Biochemist: Which surface does this antibody Fv cover? The target is a Thermoactinomycetaceae DtxR family regulator (Mn-dependent transcriptional regulator/ferrous iron transport protein A), possibly just one domain.

Target: MSECRVGTKGRIKNVQLKESYRNRVMDLGLTPGTEIEVVRKALLGDPIVIRFRGYQMGFRRSDVKGIQIETGN

Starting Fv: VH: QVQLQESGPGLVKPSETLSLTCAVSGHSISSDDNLGWIRQPPGRGLEWIGSILYDGRAFTNPSLKSRATISVDTSKNQFSLKLNSVTAADTAVYYCARRASYEGGKLYWGQGTLVTVSS VL: DIQLTQSPSFLSASVGDRVTIICRASQGFYILLAWYQQKPGKAPKLLIYANDSLESGVPSRFSGSGSGTEFTLTISSLQPEDFATYYCQQLQMPPYTFGQGTKVEIK

Computed backbone of the complex, before any changes:
């Protein structure tokens, strides 16, 4: 997830995040099966903005390393 | 270009329901949109009222104690605010707002409409 | 919910001064912060979006920076037309809250 370019779309396969972080973002729908897109990266590629289920959220790359996506479409 | 326009009564009696509609033009409301309402009482700060996604999921500011209901009608390309049991404290300029998924943190505002709560 | 507190609530400065307004968040977030200018009797005007992106038509003396729990709006050389109230807003997660505002007065 953290290595994806702006415009990358995918479907979440697995989510391994820090406990405190995981519950909040999963309540908004950052869960397996959800379509996501990287819509913005700051200078040097960190932090990034991810779009999912009508939300946009900014993350550090280290915070989203545990998000695995499937990009076969 | 995408435009937002608020409409509704400018005067509402105390205890009644304030009802506003935001018409969206130049864009069809879709799963990419997050639609919202903001208000500012005269001489006071900006207050986020709430937002709604195309599928009806809404988040309202707890300060309004569930008096606010936001709805979306994609067939009319509109979204609405209802605020029940109004008092003089609800007198404010009301703005509708739209956030597009690819704007990366930019909010588009309507023109604003003053609603006065008075007998 | 993310709460925003601005510092200072009021400031008085001279033309030409460097002005710094701080927006502090109750929870850390990145990028998705906006700054607005509002003059009396007028609607708010977007200055900065996505933390550090300058809105079209806004003078380059305005800049934004920060991340996590602290974000800053800077006016590098205050001008008479910058007399206004300034607000921050977080767009990270709903409800998309505002700071309480900072009123800037010219000495």
């Amino acid at each position: 997830m953290s290595e994806c370019r702006v415009g990358t779309k995918g479907r979440i396969k697995n989510v391994q995040l820090k406990e405190s972080y995981r519950n909040r973002v999963m309540d908004l729908g950052l869960t397996p099966g959800t379509e996501i897109e990287v819509v913005r990266k700051a200078l040097l590629g960190d932090p990034i903005v991810i779009r999912f289920r009508g939300y946009q959220m900014g993350f550090r790359r280290s915070d989203v390393k545990g998000i695995q996506i499937e990009t076969g479409n | 270009q995408v435009q937002l326009q608020e409409s509704g009564p400018g005067l509402v009696k105390p205890s009644e329901t304030l009802s506003l509609t935001c018409a969206v033009s130049g864009h069809s409301i879709s799963s990419d949109d997050n639609l919202g309402w903001i208000r500012q009482p005269p001489g006071r700060g900006l207050e986020w009222i709430g937002s709604i996604l195309y599928d009806g999921r809404a988040f309202t500011n707890p300060s309004l104690k569930s008096r606010a209901t936001i709805s979306v009608d994609t067939s009319k390309n509109q979204f609405s605010l209802k605020l029940n049991s109004v008092t003089a404290a609800d007198t404010a300029v009301y703005y509708c707002a739209r956030r597009a998924s690819y704007e990366g943190g930019k909010l588009y505002w309507g023109q604003g409409t003053l609603v006065t709560v008075s007998s | 919910d993310i709460q925003l507190t601005q510092s200072p609530s009021f400031l008085s400065a001279s033309v030409g001064d460097r002005v710094t307004i701080i927006c502090r968040a109750s929870q850390g977030f990145y990028i998705l912060l906006a700054w607005y200018q509002q003059k009396p009797g007028k609607a708010p005007k977007l200055l900065i979006y996505a933390n550090d992106s300058l809105e079209s038509g806004v003078p380059s003396r305005f800049s934004g920076s920060g991340s996590g729990t602290e974000f800053t709006l800077t006016i590098s050389s205050l001008q008479p037309e910058d007399f206004a109230t300034y607000y921050c807003q977080q767009l990270q997660m709903p409800p998309y809250t505002f700071g309480q505002g900072t009123k800037v007065e010219i000495k």

Structural biologist: Mainly the strands and loops from Pro47 to Arg60, plus Arg24 and Arg40, a patch mixing arginines with hydrophobic side chains. Structures and binding effects alike are a model's presumably reasonable guesses, not measurements. H: and L: mark the binder's heavy and light chains, each numbered sequentially; target residues have no prefix.

Biochemist: What does trial 1 do with H:D32N, L:S53P and L:Y96W?

Structural biologist: H:Asp32 forms a salt bridge with Arg51, L:Ser53 hydrogen-bonds to Arg40, and L:Tyr96 grazes Tyr55. Predicted affinity falls. Both bonds disappear, as does one from H:Ser101 to Arg51, and the tryptophan finds no steady partner. Removing a charge and a hydroxyl probably leaves these arginines less well satisfied.

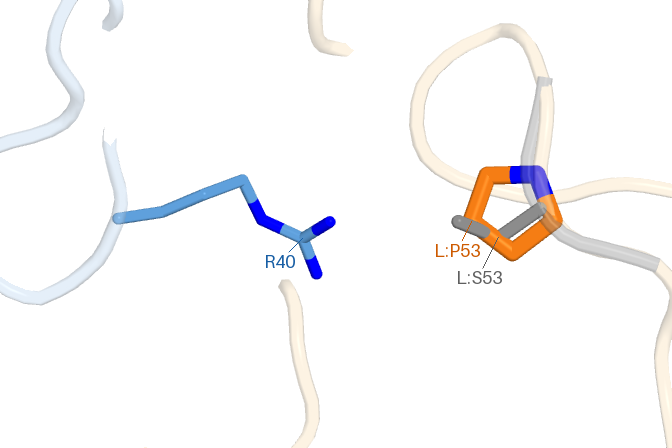
L:S53P beside Arg40, with the old side chain gray, the new one orange and the target blue. These views use one predicted model apiece and draw its polar contacts as dashes; a bond that most other predictions lack is treated as absent in the text.

Biochemist: Trial 2 combines H:R99L, H:G104S, L:Y30F and L:I31T.

Structural biologist: H:Arg99 and the H:Gly104 backbone meet Gln56. L:Tyr30 lies against Pro47, Phe59 and Arg60, and L:Ile31 against Pro47 through Val49. The set is predicted to weaken binding greatly. No reliable placement emerges, so new contacts are unknown, though threonine may cover that hydrophobic stretch poorly.

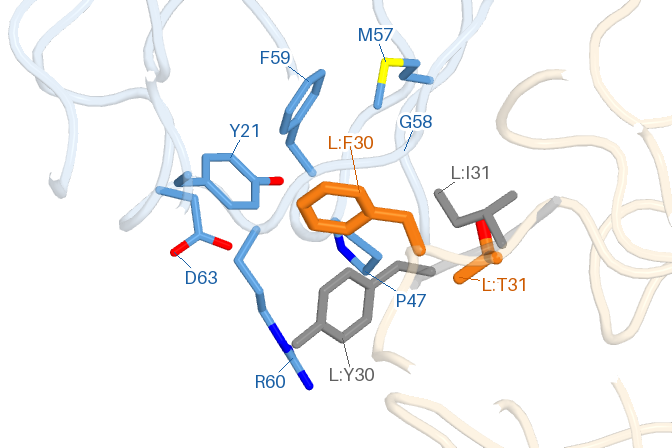
L:Y30F and L:I31T overlaid on the parent pose near Pro47, Phe59 and Arg60.

Biochemist: And H:L53E with L:A50E, in trial 3?

Structural biologist: H:Leu53 rests on Gly54 and Tyr55, and L:Ala50 on Arg40. The modelled interface deteriorates sharply, leaving the pose uncertain. Even among arginines, burying a carboxylate may cost more than it returns.

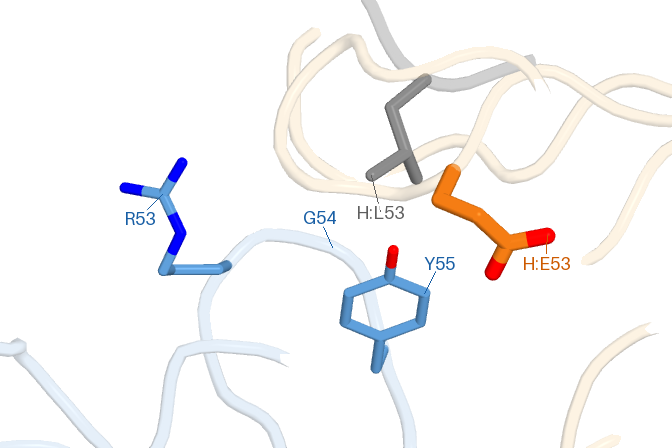
H:L53E overlaid on the parent pose beside Arg53, Gly54 and Tyr55.

Biochemist: Trial 4 pairs H:S101W with L:M93D.

Structural biologist: H:Ser101 hydrogen-bonds to Arg51 and, through its backbone, Gln56; L:Met93 leans on Arg24. This is predicted to destabilize the complex severely. The geometry is unresolved, but tryptophan could crowd a small polar site.

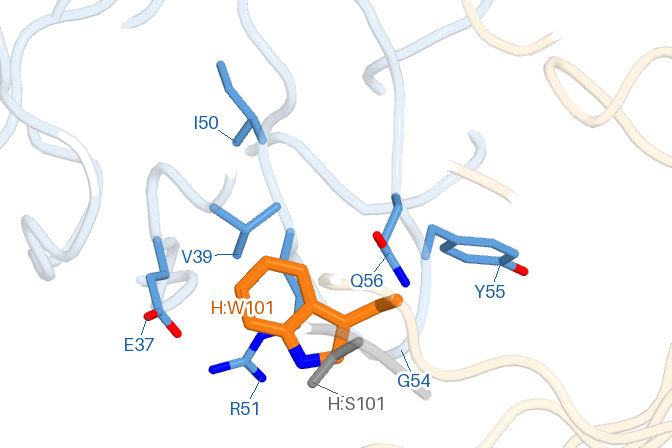
H:S101W superimposed on the parent pose near Glu37, Arg51 and Gln56.

Biochemist: What about H:L53I, L:P94L and L:Y96H in trial 5?

Structural biologist: All three original residues meet Tyr55, L:Tyr96 only lightly, and H:Leu53 also covers Gly54. Predicted affinity falls steeply, with no dependable pose. Perhaps shape matters around Tyr55 as well as hydrophobicity.

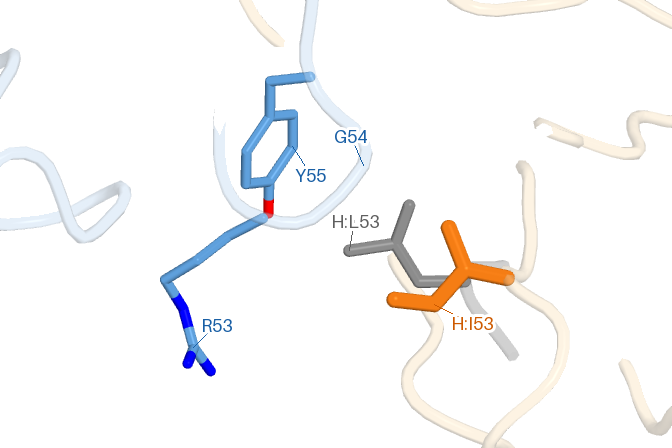
H:L53I placed in the parent pose by Arg53, Gly54 and Tyr55.

Biochemist: Trial 6 brings H:D55L, H:R57K and L:L91I.

Structural biologist: H:Asp55 skims Arg53, H:Arg57 lies against it despite their like charges, and L:Leu91 brushes Gln56. Binding is predicted to weaken markedly. The Fv cannot be placed with confidence; losing an acid near Arg53 might contribute.

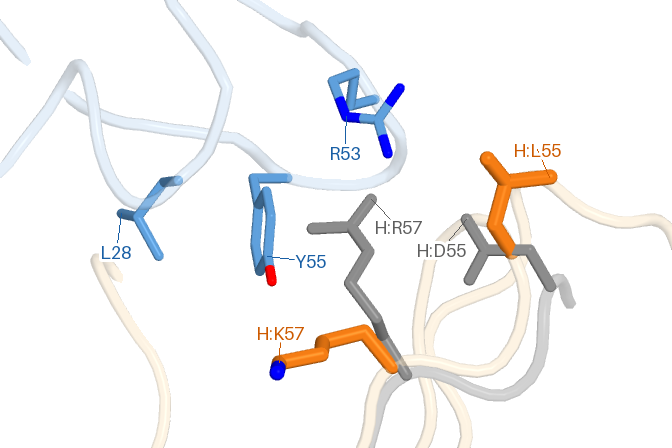
H:R57K and H:D55L overlaid on the parent pose near Leu28, Arg53 and Tyr55.

Biochemist: How do H:L53F and H:R57W fare in trial 7?

Structural biologist: The leucine and arginine together cover Arg53 through Tyr55. The modelled interface deteriorates badly. No clear arrangement appears, possibly because two aromatics overfill the space beside this turn.

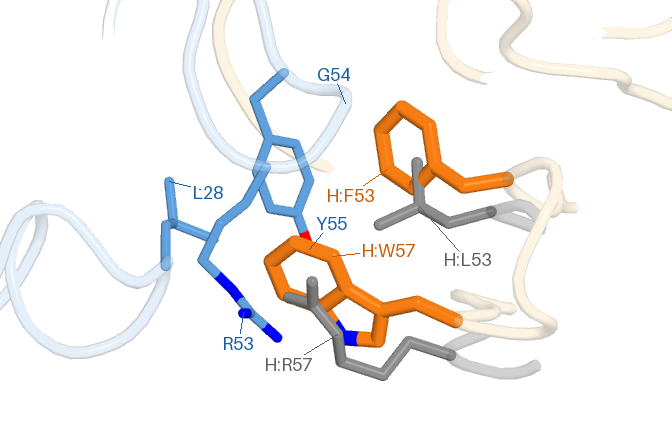
H:R57W and H:L53F superimposed on the parent pose around Arg53, Gly54 and Tyr55.

Biochemist: Trial 8 has H:D32S, H:G104S, L:I31D and L:Y49D.

Structural biologist: In order, the old residues pair with Arg51, bond to Gln56, cover Pro47 through Val49, and graze Arg40. Predicted affinity drops a long way. Without a trustworthy pose, I can only suspect the missing salt bridge and a charge facing hydrophobic surface.

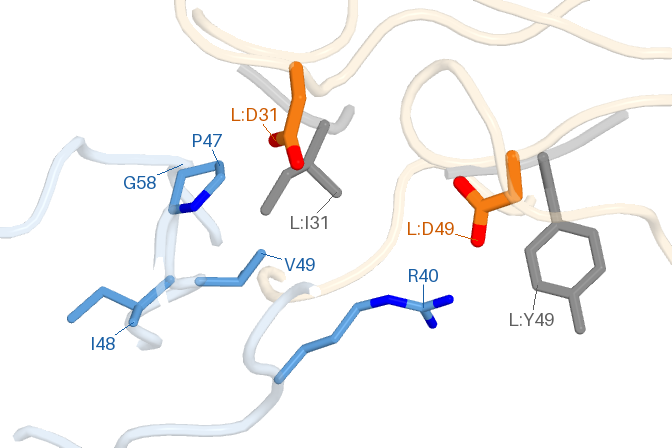
L:I31D and L:Y49D placed in the parent pose near Arg40, Pro47 and Val49.

Biochemist: And trial 9, H:R99H with L:P94I?

Structural biologist: H:Arg99 sits against Gln56, and L:Pro94 against Tyr55. The pair is predicted to destabilize the complex greatly. Contacts become uncertain; proline's ring may be needed to shape the light chain's third binding loop.

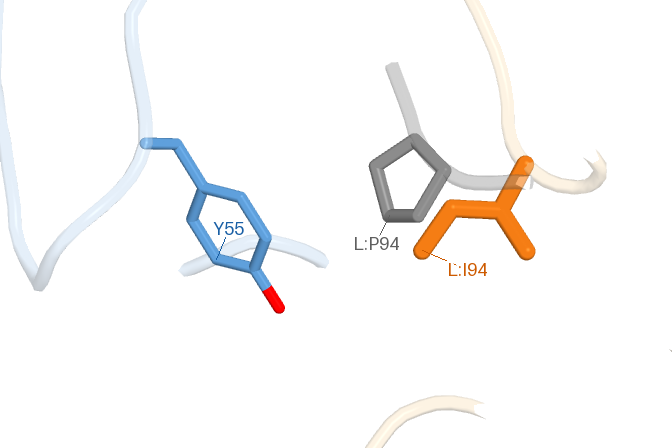
L:P94I overlaid on the parent pose beside Tyr55.

Biochemist: Trial 10 makes H:R99S, H:S101E and L:M93D.

Structural biologist: The heavy-chain pair engages Gln56, H:Ser101 also bonds to Arg51, and L:Met93 meets Arg24. Predicted affinity falls sharply and no pose is convincing. Acids near arginines apparently cannot make up for the fit disturbed here. The starting design remains the parent sequence.

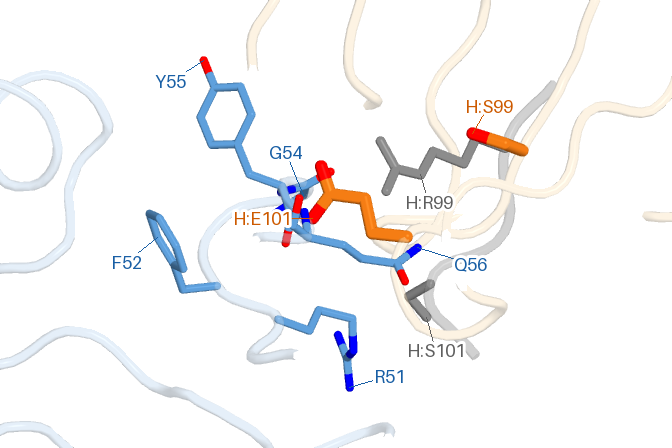
H:S101E and H:R99S superimposed on the parent pose near Arg51, Tyr55 and Gln56.

Biochemist: What happens with H:D32Y and H:L107F in trial 11?

Structural biologist: H:Asp32 has its salt bridge to Arg51, while H:Leu107 makes no lasting target contact. Predicted affinity rises, and both changes enter the parent sequence. H:Tyr32 lies against Arg51, H:Phe107 still has no steady partner, and H:Arg57 gains a hydrogen bond to the Leu28 backbone. An aromatic ring can suit arginine's flat, charged group, perhaps offering what asparagine and serine cannot, but phenylalanine may also help indirectly.

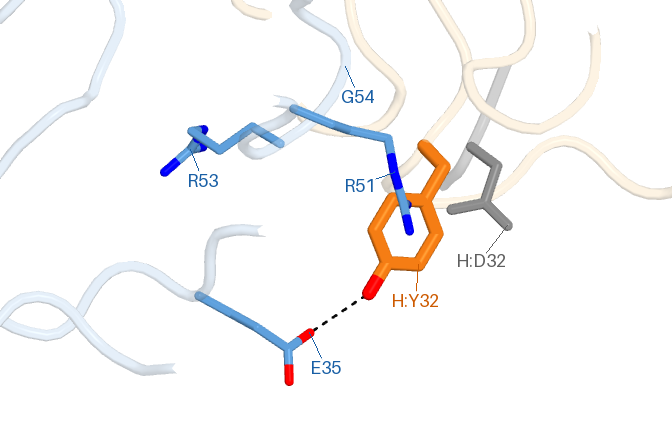
H:D32Y with Glu35, Arg51, Arg53 and Gly54.

Biochemist: Trial 12 introduces H:S31K, H:R57N, H:A100E and L:S53K.

Structural biologist: H:Ser31 brushes Arg53 and Gly54, H:Arg57 bonds to Leu28 close to Arg53, H:Ala100 now only grazes Gln56, and L:Ser53 bonds to Arg40. The set is predicted to stabilize the complex and is carried forward. H:Lys31 forms a salt bridge with Glu35, H:Asn57 hydrogen-bonds to Tyr55, and the H:Glu100 backbone to Gln56. H:Asn34 and H:Tyr102 gain bonds to the Gly54 backbone and Glu37, respectively. These gains and less repulsion at Arg53 probably outweigh putting L:Lys53 near Arg40.

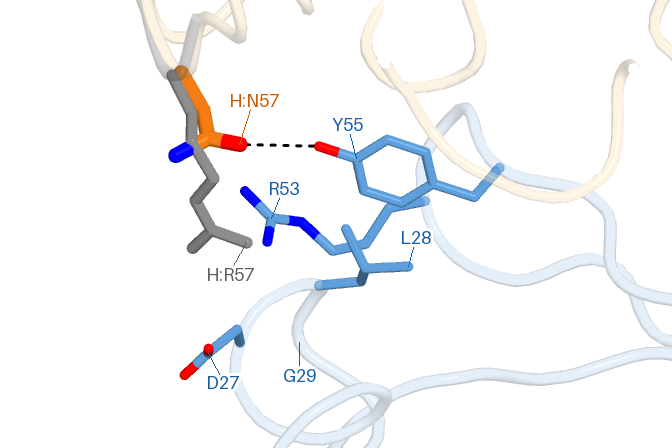
H:R57N among Asp27, Leu28, Arg53 and Tyr55.

Biochemist: Then H:L53K, L:K53Q and L:P94Y in trial 13?

Structural biologist: H:Leu53 spans Arg53 through Tyr55, L:Lys53 neighbors Arg40, and L:Pro94 contacts Leu28 and Tyr55. The modelled interface deteriorates severely and loses its defined pose. Lysine near Arg53, or tyrosine's bulk, could overwhelm any relief at Arg40.

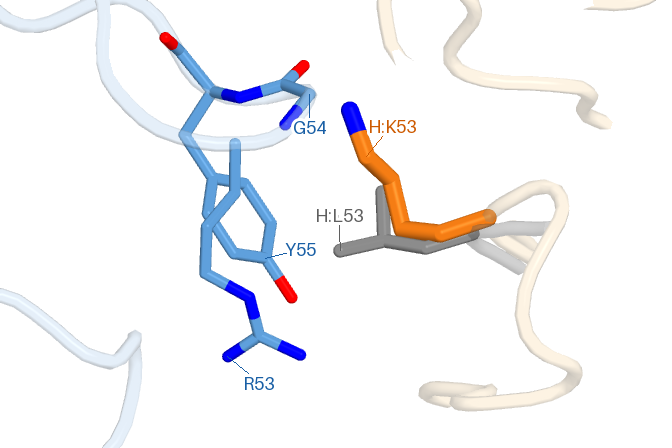
H:L53K overlaid on the parent pose next to Arg53, Gly54 and Tyr55.

Biochemist: Trial 14 combines H:F59K, H:E103D and L:L32I.

Structural biologist: H:Phe59 rests on Leu28, H:Glu103 has no steady target partner, and L:Leu32 touches Val49, Gln56 and Met57. This is predicted to strengthen binding, so all three join the parent sequence. L:Ile32 retains Met57, H:Lys59 skims Asp27, Leu28 and Tyr55, and H:Asp103 stays unengaged. L:Phe29 now nestles against Tyr21, Val25 and Met57. That hydrophobic packing may repay the contacts lost between H:Tyr32 and Glu35, L:Tyr30 and Phe59, and L:Ile31 and Pro47.

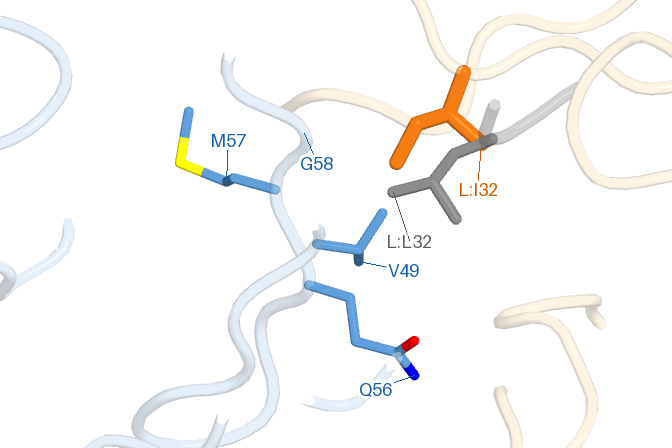
L:L32I beside Val49, Gln56, Met57 and Gly58.

Biochemist: What of H:K31R and L:L91P in trial 15?

Structural biologist: H:Lys31 pairs with Glu35, and L:Leu91 lightly touches Gln56. Predicted affinity falls greatly. Arginine keeps the salt bridge, proline makes no steady contact, and H:Arg99 gains a bond to the Gly54 backbone. The contacts don't explain the drop; proline might distort its loop.

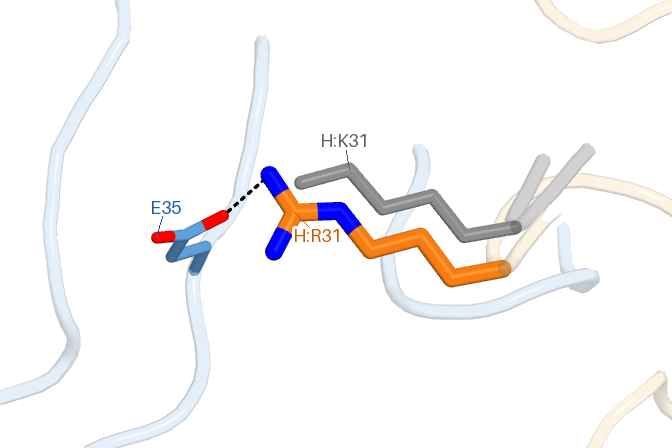
H:K31R beside Glu35.

Biochemist: Trial 16 uses H:G105K, L:L91F, L:P94T and L:P95L.

Structural biologist: H:Gly105 and L:Leu91 brush Gln56, L:Pro94 meets Leu28 and Tyr55, and L:Pro95 has no consistent contact. These changes are predicted to destabilize the complex strongly, leaving its arrangement unclear. Replacing both prolines while adding bulk could reshape the loops.

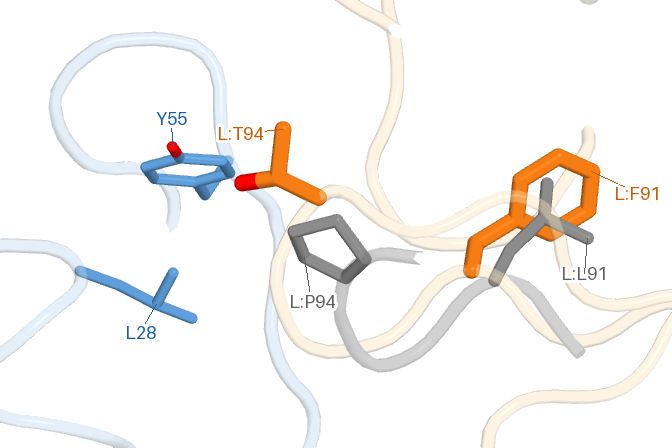
L:P94T and L:L91F placed in the parent pose near Leu28 and Tyr55.

Biochemist: How about H:D55R with H:Y102F in trial 17?

Structural biologist: H:Asp55 now forms a salt bridge with Arg53. H:Tyr102 lies across Glu37, Val39 and Arg51, hydrogen-bonding to that arginine. Binding is predicted to weaken drastically, with no credible placement. Charge reversal and the missing hydroxyl are both plausible causes.

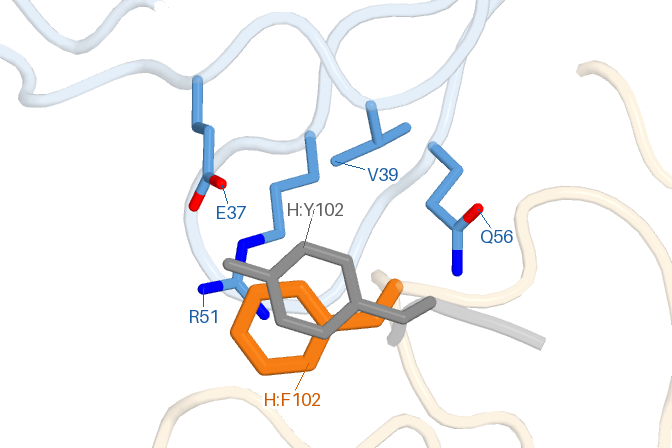
H:Y102F superimposed on the parent pose near Glu37, Val39 and Arg51.

Biochemist: Trial 18 brings H:L53V, H:G104V and L:P94F.

Structural biologist: H:Leu53 and L:Pro94 both contact Tyr55 and nearby residues, while H:Gly104 just reaches Arg40. The modelled interface deteriorates greatly. The pose is uncertain, but packing around Tyr55 may suffer, and valine may resist a backbone shape that glycine allows.

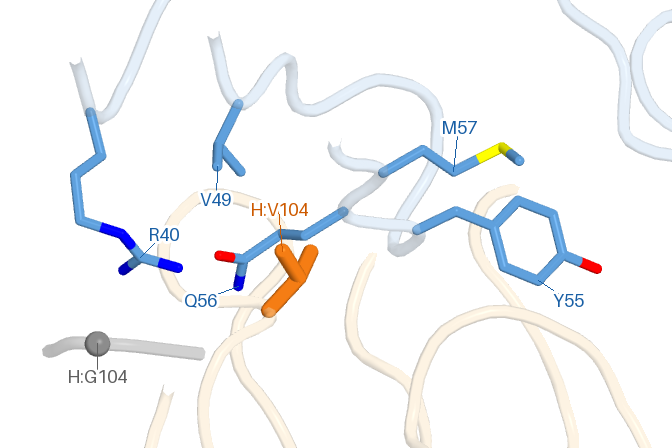
H:G104V overlaid on the parent pose near Arg40, Val49 and Gln56.

Biochemist: Which design comes out best overall?

Structural biologist: The one from trial 14, which also carries the changes from trials 11 and 12. Its predicted affinity is far above the start's, although confidence in its interface is only moderate.

Its sequence: VH: QVQLQESGPGLVKPSETLSLTCAVSGHSISKYDNLGWIRQPPGRGLEWIGSILYDGNAKTNPSLKSRATISVDTSKNQFSLKLNSVTAADTAVYYCARRESYDGGKFYWGQGTLVTVSS VL: DIQLTQSPSFLSASVGDRVTIICRASQGFYIILAWYQQKPGKAPKLLIYANDKLESGVPSRFSGSGSGTEFTLTISSLQPEDFATYYCQQLQMPPYTFGQGTKVEIK

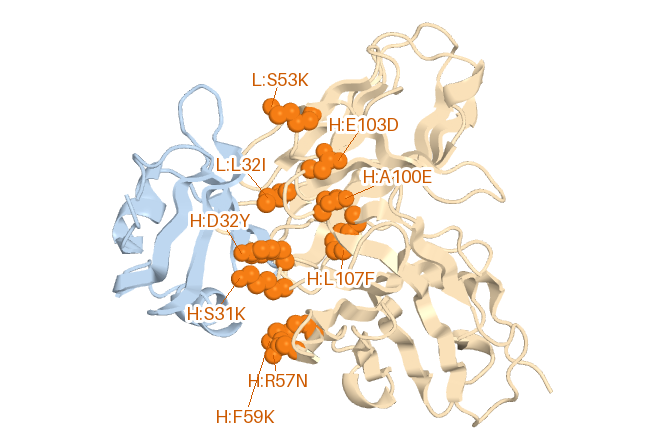
The whole final complex, with the target pale blue, the binder pale orange and side chains that differ from the start as orange spheres.

Biochemist: So what does this target want from a binder?

Structural biologist: The predictions favor precisely placed charges, with H:Lys31 at Glu35 and H:Asp55 at Arg53. Around Arg51 they favor the aromatic H:Tyr32 and H:Tyr102, plus the small hydroxyl side chain of H:Ser101. The backbones of H:Glu100 and H:Ser101 hold Gln56, while the amides of H:Asn34 and L:Gln92 bond to the target backbone at Gly54 and Gly58.

The hydrophobic surface appears to want a close fit: L:Phe29 against Tyr21, Val25, Met57 and Phe59, L:Tyr30 by Pro47, L:Ile32 on Met57, and H:Leu53 with L:Pro94 around Tyr55. Every trial replacing either of those last two is predicted to weaken binding greatly, as is every trial replacing H:Arg99, H:Ser101, H:Gly104 or L:Leu91. Because changes always come in groups, no single one earns the credit or blame. On balance, the predictions favor keeping those residues and avoiding charges on hydrophobic patches, extra bulk at small loop positions, and positive side chains facing Arg53.